The target is a DUF190 domain-containing protein from Gammaproteobacteria.

Target sequence: MNERQIVIARVHTLEGHDHFNQVLSILHEQKIAGVTVIRGIAGVGASGELHTSSLLSLSLELPIIIEFYDAPEQVEHTIEVLKAKLDLRHIVSWSARAHI

Starting binder sequence: SNFAALGGTPAERRRALREARRSRADVRELLERARRGEPVDYRELALRVRALFDDYLRHAFVSKGSEDPERVERFLERMQEAYREAKRVLRAQQ

Predicted complex (target, then binder):
Amino acid sequence: MNERQIVIARVHTLEGHDHFNQVLSILHEQKIAGVTVIRGIAGVGASGELHTSSLLSLSLELPIIIEFYDAPEQVEHTIEVLKAKLDLRHIVSWSARAHI
Amino acid sequence: SNFAALGGTPAERRRALREARRSRADVRELLERARRGEPVDYRELALRVRALFDDYLRHAFVSKGSEDPERVERFLERMQEAYREAKRVLRAQQ
Repeated sequence: MNERQIVIARVHTLEGHDHFNQVLSILHEQKIAGVTVIRGIAGVGASGELHTSSLLSLSLELPIIIEFYDAPEQVEHTIEVLKAKLDLRHIVSWSARAHI
Repeated sequence: SNFAALGGTPAERRRALREARRSRADVRELLERARRGEPVDYRELALRVRALFDDYLRHAFVSKGSEDPERVERFLERMQEAYREAKRVLRAQQ
């Protein structure tokens, strides 16, 4: 079993925005090794807006995070593709080790 | 890669599509009642919208790598249309 350096990236979006499916399609085309979709139960955006689930106030939308990982150069390239094709601005990434 | 596995087996894709079709139909049933001016339980509509979006997420995920990607994309768009219409209706009740 070898340790490998990877980059983990997260695309932050919201319920009901078209970017979710488009991001998944790009990740598939780029052959990204691992993809996980996470739905938050609450979140605060950069402008301070609270995002939570309420049956009576569906104008507040839950955060959707698309997390993916691969080799550093592959993730960096994929981030460039996402930014160019979808004008995404809320992508964070960090270095990690995969124990595989 | 795990992404190939996320494209799902044919059985997983069929199940996700069946659930997606059901949840969309359930939302549309209430939307049609609202359009006719008939009484609608808006709490029930909100619950059905939540289920529709959950099924949208699953269907979008397991359907990547499908043999018929254009058909998948068209139905995902129809789910989004129902979702957006239902959200507009719910917002009008606030």

Every structure and outcome described here is a computational prediction, not a measurement.

## Mutant 1: K64L and R84M

Introduced into the starting design, which is the first template, K64L and R84M are predicted to be strongly deleterious. Binder K64, in a loop, hydrogen-bonds to target N21 and S25 and lies against L24, S25 and H28, while binder R84 forms a salt bridge with target D18. Hydrophobic replacements cannot supply these polar interactions, which may explain why the mutant has no reliable binding mode.

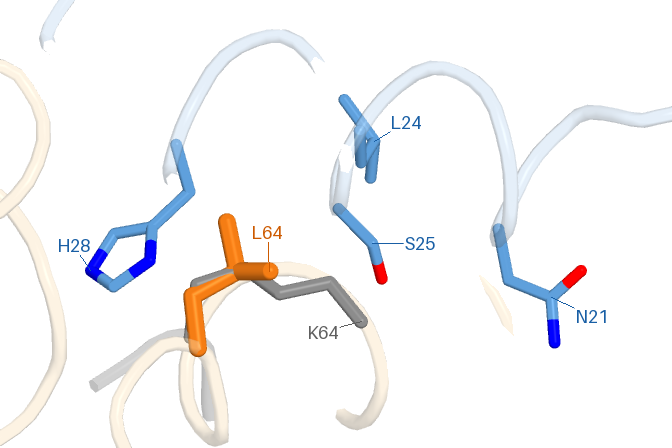
K64L beside target N21, L24, S25 and H28, with the old side chain gray, the new one orange and target residues blue. Each close-up shows one of several predicted models, with close polar atoms joined by dashes; the description keeps to bonds found in a majority of the models.

## Mutant 2: R43K and K64R

The R43K and K64R mutant scores below the template. Binder R64 keeps the hydrogen bonds to target N21 and S25 but no longer packs against S25, and position 43 remains peripheral. Farther away, binder K87 and R91 lose their salt bridges to target E61, suggesting that even charge-preserving substitutions can disturb distant contacts.

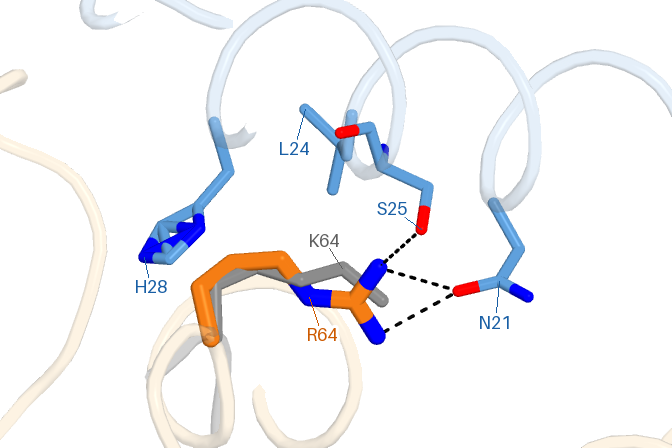
K64R with target N21, L24, S25 and H28.

## Mutant 3: F53M and L57Q

Together, F53M and L57Q in helix 2 are predicted to boost binding. Binder Q57 packs against target F20, as the leucine does, and its amide adds hydrogen bonds to target E15 and R39. Binder M53 retains contact with target E15 but gives up G16 and I64. Providing a polar partner for two charged residues plausibly outweighs the losses, which include the bridge from binder R84 to target D18, although neither substitution is tested alone. Both enter the template.

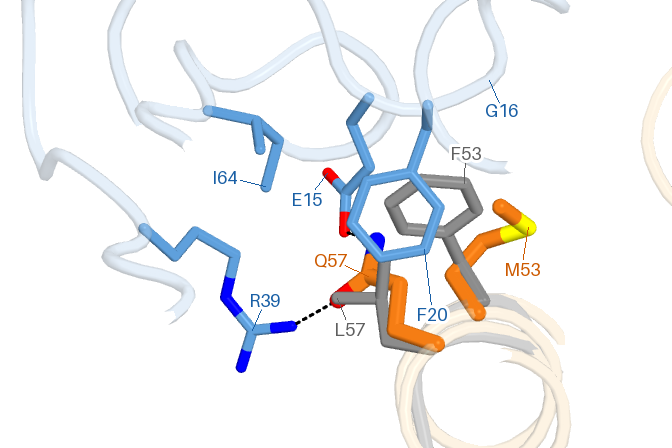
L57Q and F53M among target E15, G16, F20, R39 and I64.

## Mutant 4: Q80R and Y83R

With Q80R and Y83R in helix 3, the design is expected to be a much weaker binder. Binder R80 still bonds to the backbone of target G16 and turns a hydrogen bond with D18 into a salt bridge. Binder R83 keeps the contacts with target L60 but lacks the tyrosine's packing on G16. These modest differences do not readily explain the drop; crowding of positive charge near binder R84 and K87 is one possibility.

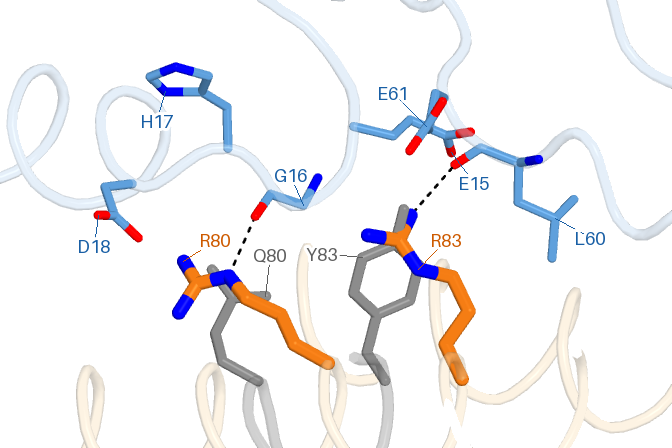
Y83R and Q80R near target E15, G16, H17, D18, L60 and E61.

## Mutant 5: L6A and K64P

The loop substitutions L6A and K64P are expected to hurt considerably. Binder L6 rests against target L24, L27, H28 and V35, a largely hydrophobic patch with which alanine makes no lasting contact. Proline at 64 still meets target L24 and H28 but cannot hydrogen-bond to N21 or S25. The binder shifts, and its E73 also loses target N21, consistent with these loops helping to hold it in place.

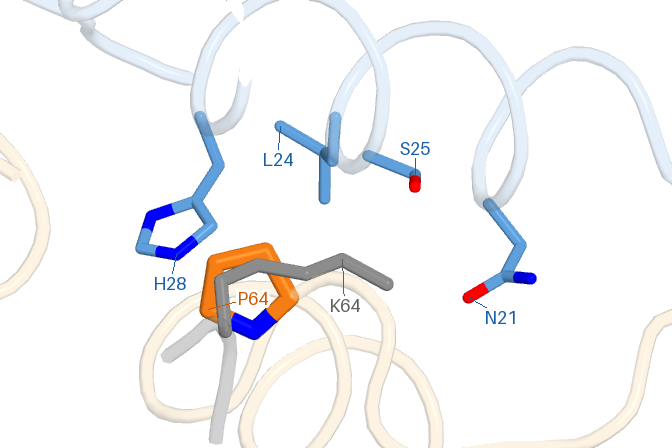
K64P against target N21, L24, S25 and H28.

## Mutant 6: A5F and R50D

Combining A5F with R50D is predicted to diminish binding sharply. Binder R50 pairs with target E15 while lying near the like-charged R39; aspartate reverses this, pairing with R39 and facing E15. With binder D54 already close to that glutamate, the site may become too acidic. Binder Q57 also loses its bond to target R39, and new packing of binder F5 on target G34 does not compensate.

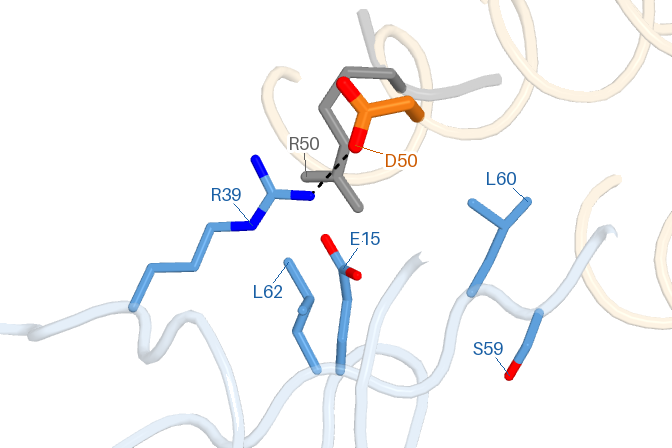
R50D with target E15, R39, S59, L60 and L62.

## Mutant 7: R21E and K87I

The pair R21E and K87I is predicted to be beneficial. Binder position 87 exchanges a salt bridge with target E61 for packing against L60 and E61. Along the same target loop, L58 gains contacts with binder A46 and L47, and L60 gains packing with binder R50 while losing a backbone hydrogen bond to binder Y83. Better burial of these leucines is a likely explanation, though an indirect effect of binder E21, which has no stable target contact, cannot be excluded. This mutant becomes the template.

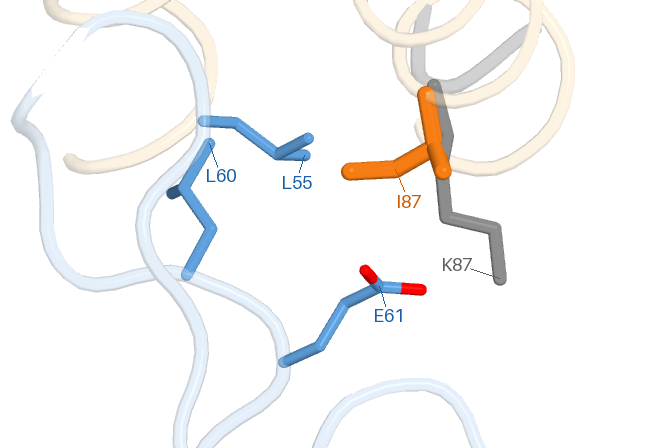
K87I beside target L55, L60 and E61.

## Mutant 8: E73A and R84L

The mutant carrying E73A and R84L scores far below the new template. In the template, binder E73 hydrogen-bonds to target N21, and binder R84 engages both the backbone of target G16 and the carboxylate of D18. Neither replacement has a polar side chain, a probable reason why the mutant cannot be placed on the target with confidence.

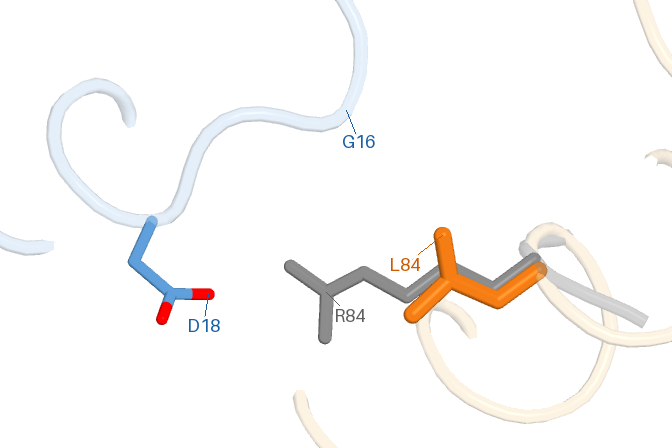
R84L overlaid on the template's pose, with target G16 and D18.

## Mutant 9: N2L and Q80H

N2L with Q80H is expected to give a weaker binder. Locally the histidine looks suitable, preserving the glutamine's contacts with target G16 and adding packing and a hydrogen bond to D18; binder position 2 stays off the interface. The cost may lie elsewhere: binder L47 loses target L58, and binder R50 loses target S59 and L60, although binder L90 picks up L58.

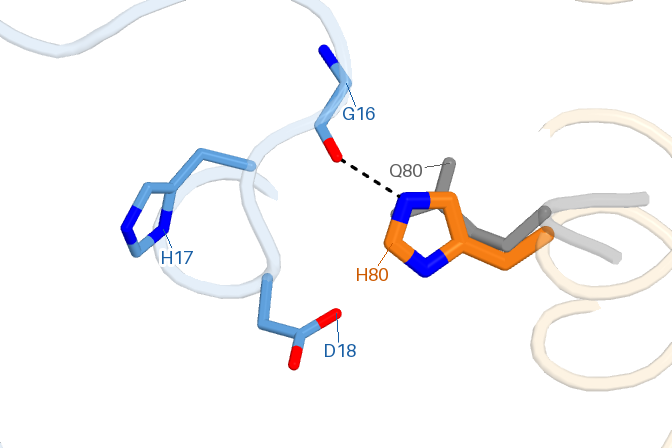
Q80H next to target G16, H17 and D18.

## Mutant 10: R50K and F61L

R50K and F61L are predicted to be highly deleterious, and leave the binding mode uncertain. Binder R50 reaches target E15, the S59 backbone and L60 at once, a network that lysine may be unable to span without a guanidinium group. Binder F61 covers target L24, V35 and V37, where leucine would offer less hydrophobic surface. Either change could be responsible.

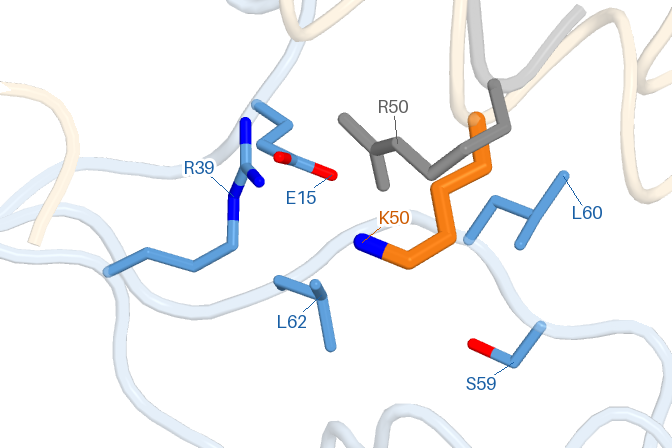
R50K among target E15, R39, S59, L60 and L62.

## Mutant 11: E19D and V49A

The combination of E19D and V49A is predicted to be neutral. Binder position 19 has no persistent target contact with either residue. Alanine at 49 only grazes target L60, against which valine packs, while binder Y83 gains a hydrogen bond to the backbone of target E61. The valine contact seems dispensable or compensated, and the template is unchanged.

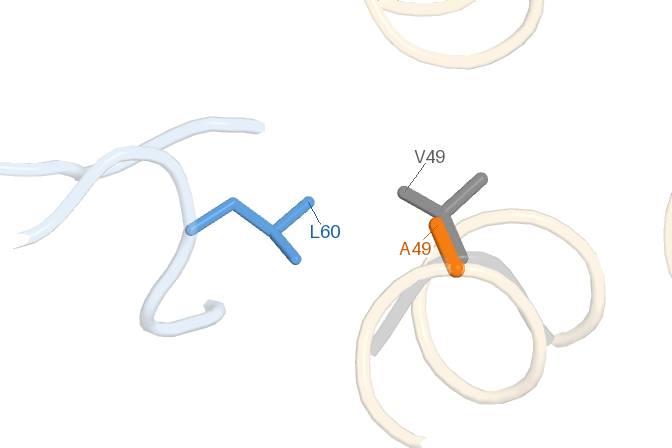
V49A beside target L60.

## Mutant 12: L6N and Q80F

Substituting L6N and Q80F is expected to hurt badly, and no dependable complex emerges. Asparagine would bring a polar amide to the patch formed by target L24, L27, H28 and V35. Phenylalanine at binder position 80 would add bulk while removing a hydrogen bond to the backbone of target G16. Each appears mismatched to its surroundings.

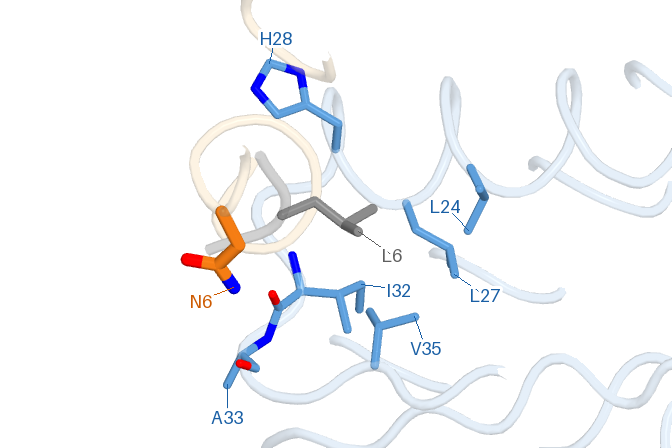
L6N superimposed on the template's pose, with target L24, L27, H28, I32, A33 and V35.

## Mutant 13: Y42M and A60Q

The Y42M and A60Q mutant scores far below the template and lacks a well-defined placement. Binder Y42 only brushes target L56, and binder A60 is just within reach of target F20, N21 and L24, so lost contacts explain little. Glutamine may be too large for the space beside the target helix, or the tyrosine may support the binder's own fold.

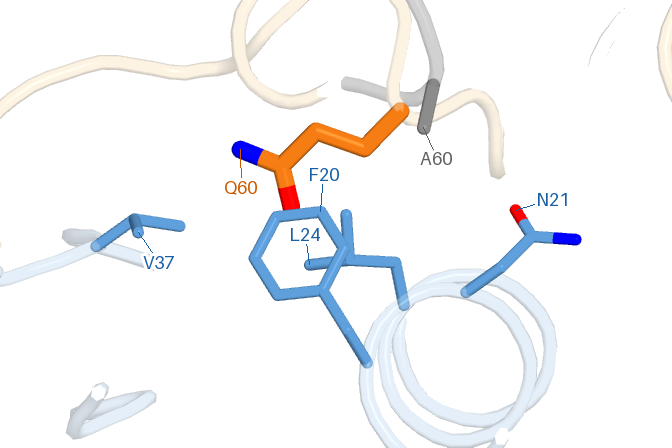
A60Q laid onto the template's pose, near target F20, N21, L24 and V37.

## Mutant 14: L47A and Q94N

L47A and Q94N are predicted to diminish binding greatly. In the template, binder L47 meets target L58, and the binder's terminal Q94 lies against target L55 and hydrogen-bonds to the L56 backbone. Shortening both side chains may release this leucine-rich target loop, though the mutant's position is too uncertain to confirm it.

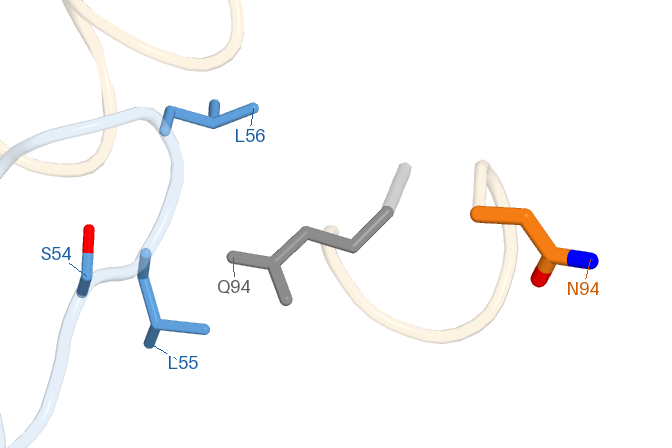
Q94N overlaid on the template's pose, with target S54, L55 and L56.

## Mutant 15: L6A and Q57L

With L6A and Q57L, the design is expected to be a far weaker binder. As in mutant 5, alanine at 6 abandons the patch around target L24 and V35. The restored leucine at 57 keeps target F20 but forfeits the hydrogen bonds to E15 and R39, and binder helix 2 loses packing contacts with target L58 and L60. The result fits a role for both positions without separating them.

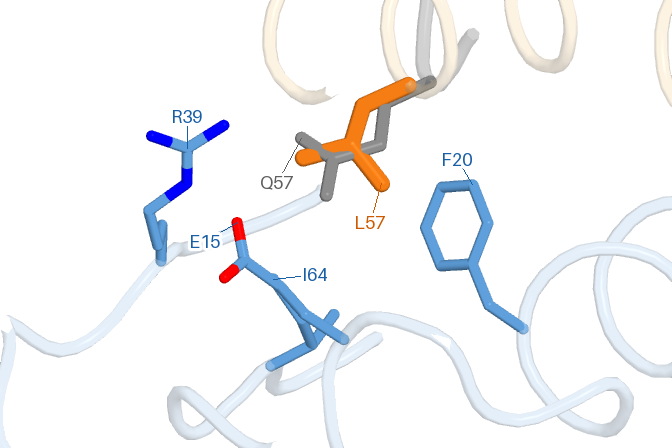
Q57L with target E15, F20, R39 and I64.

## Mutant 16: E73R and L90F

E73R together with L90F is predicted to be severely deleterious, with no trustworthy arrangement of the two chains. Binder E73 hydrogen-bonds to target N21, and arginine would alter both its reach and its charge. Binder L90 sits against target L55, where a rigid aromatic ring may fit poorly. Which matters more is unresolved.

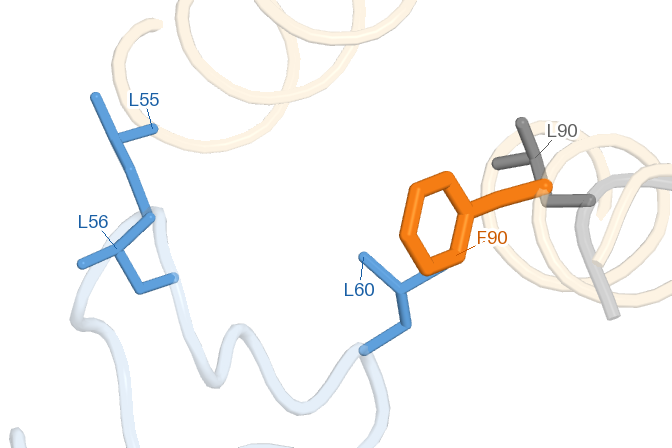
L90F near target L55, L56 and L60.

## Mutant 17: L6I and K64D

The L6I and K64D mutant scores far below the template, and its binding mode cannot be assigned. Aspartate is probably too short to reproduce the lysine's hydrogen bonds and packing along the target helix from N21 to H28. Isoleucine keeps binder position 6 hydrophobic, but branches closer to the backbone and may fit differently against target L27 and V35.

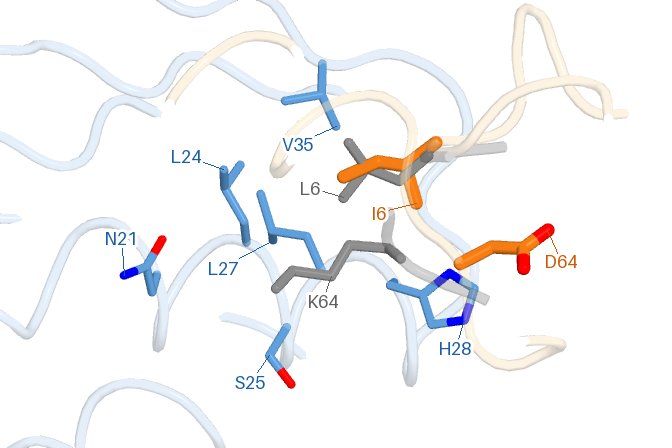
L6I and K64D with target N21, L24, S25, L27, H28 and V35.

## Mutant 18: F3Y and R43K

F3Y and R43K are expected to hurt. Binder F3 packs against target Y69, whereas tyrosine makes only a glancing contact with target A33, perhaps because its hydroxyl favors another orientation. Lysine at 43 loses the arginine's faint contacts with target L56, S57 and L58. Since mutant 2 also carries R43K, that substitution may share the cost.

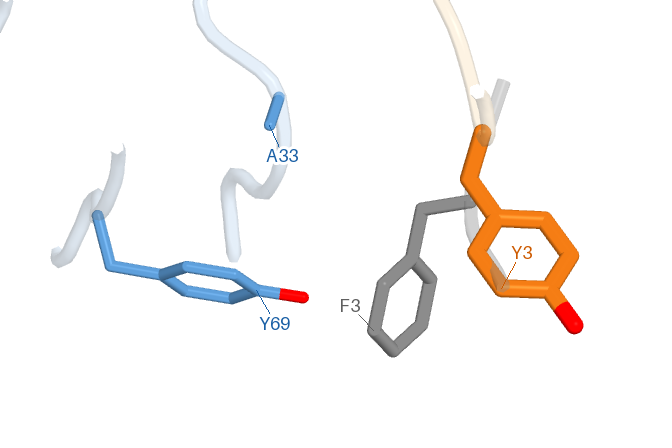
F3Y with target A33 and Y69.

## Mutant 19: N2D and R84T

N2D and R84T are predicted to diminish binding markedly, and yield no convincing complex. Binder N2 has no steady partner on the target, so suspicion falls on position 84. Threonine is short and uncharged, unable to form the salt bridge with target D18 and unlikely to reach the G16 backbone. Mutants 1 and 8 agree, although each also carries a second substitution.

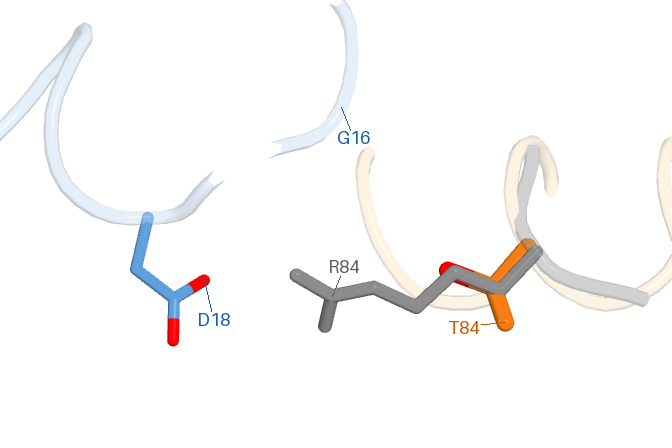
R84T superimposed on the template's pose, beside target G16 and D18.

## The final design

The best design is mutant 7, which carries R21E, F53M, L57Q and K87I. It scores far above the starting design, and its interface is predicted with confidence.

Final binder sequence: SNFAALGGTPAERRRALREAERSRADVRELLERARRGEPVDYRELALRVRALMDDYQRHAFVSKGSEDPERVERFLERMQEAYREAIRVLRAQQ

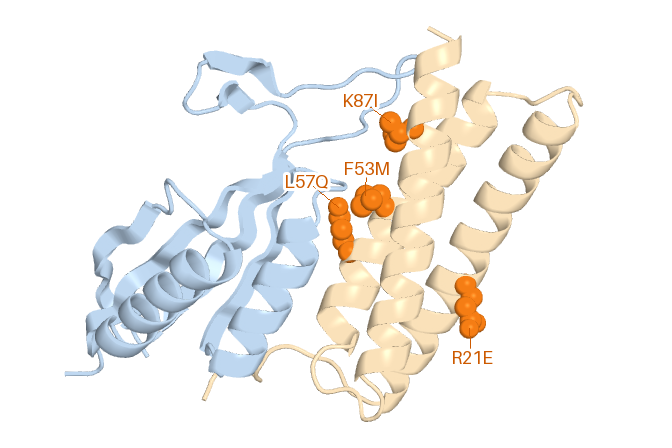
The final complex, with the target pale blue, the binder pale orange and side chains that differ from the start as orange spheres.

Because substitutions come in pairs, preferences at single positions remain inferences. The predictions favor hydrophobic cover in two regions. Binder L6 and F61 occupy the patch around target L24 and V35, flanked by binder F3 on target Y69 and binder Y56 on target F20. Binder A46, L47, I87 and L90 cover the target loop bearing L55, L58 and L60, where isoleucine at 87 appears preferable to a salt-bridging lysine.

Elsewhere the predictions favor polar side chains with enough reach to make specific contacts: glutamine at 57 for target E15 and R39, arginine at 50 for target E15 and S59, lysine at 64 for target N21 and S25, and glutamate at 73 for target N21. Glutamine at 80 and arginine at 84 serve the region around target G16 and D18. The predictions disfavor shortening these residues, making them hydrophobic or reversing their charges, as well as shrinking the main hydrophobic anchors and, more tentatively, enlarging binder A60 or adding arginines to helix 3.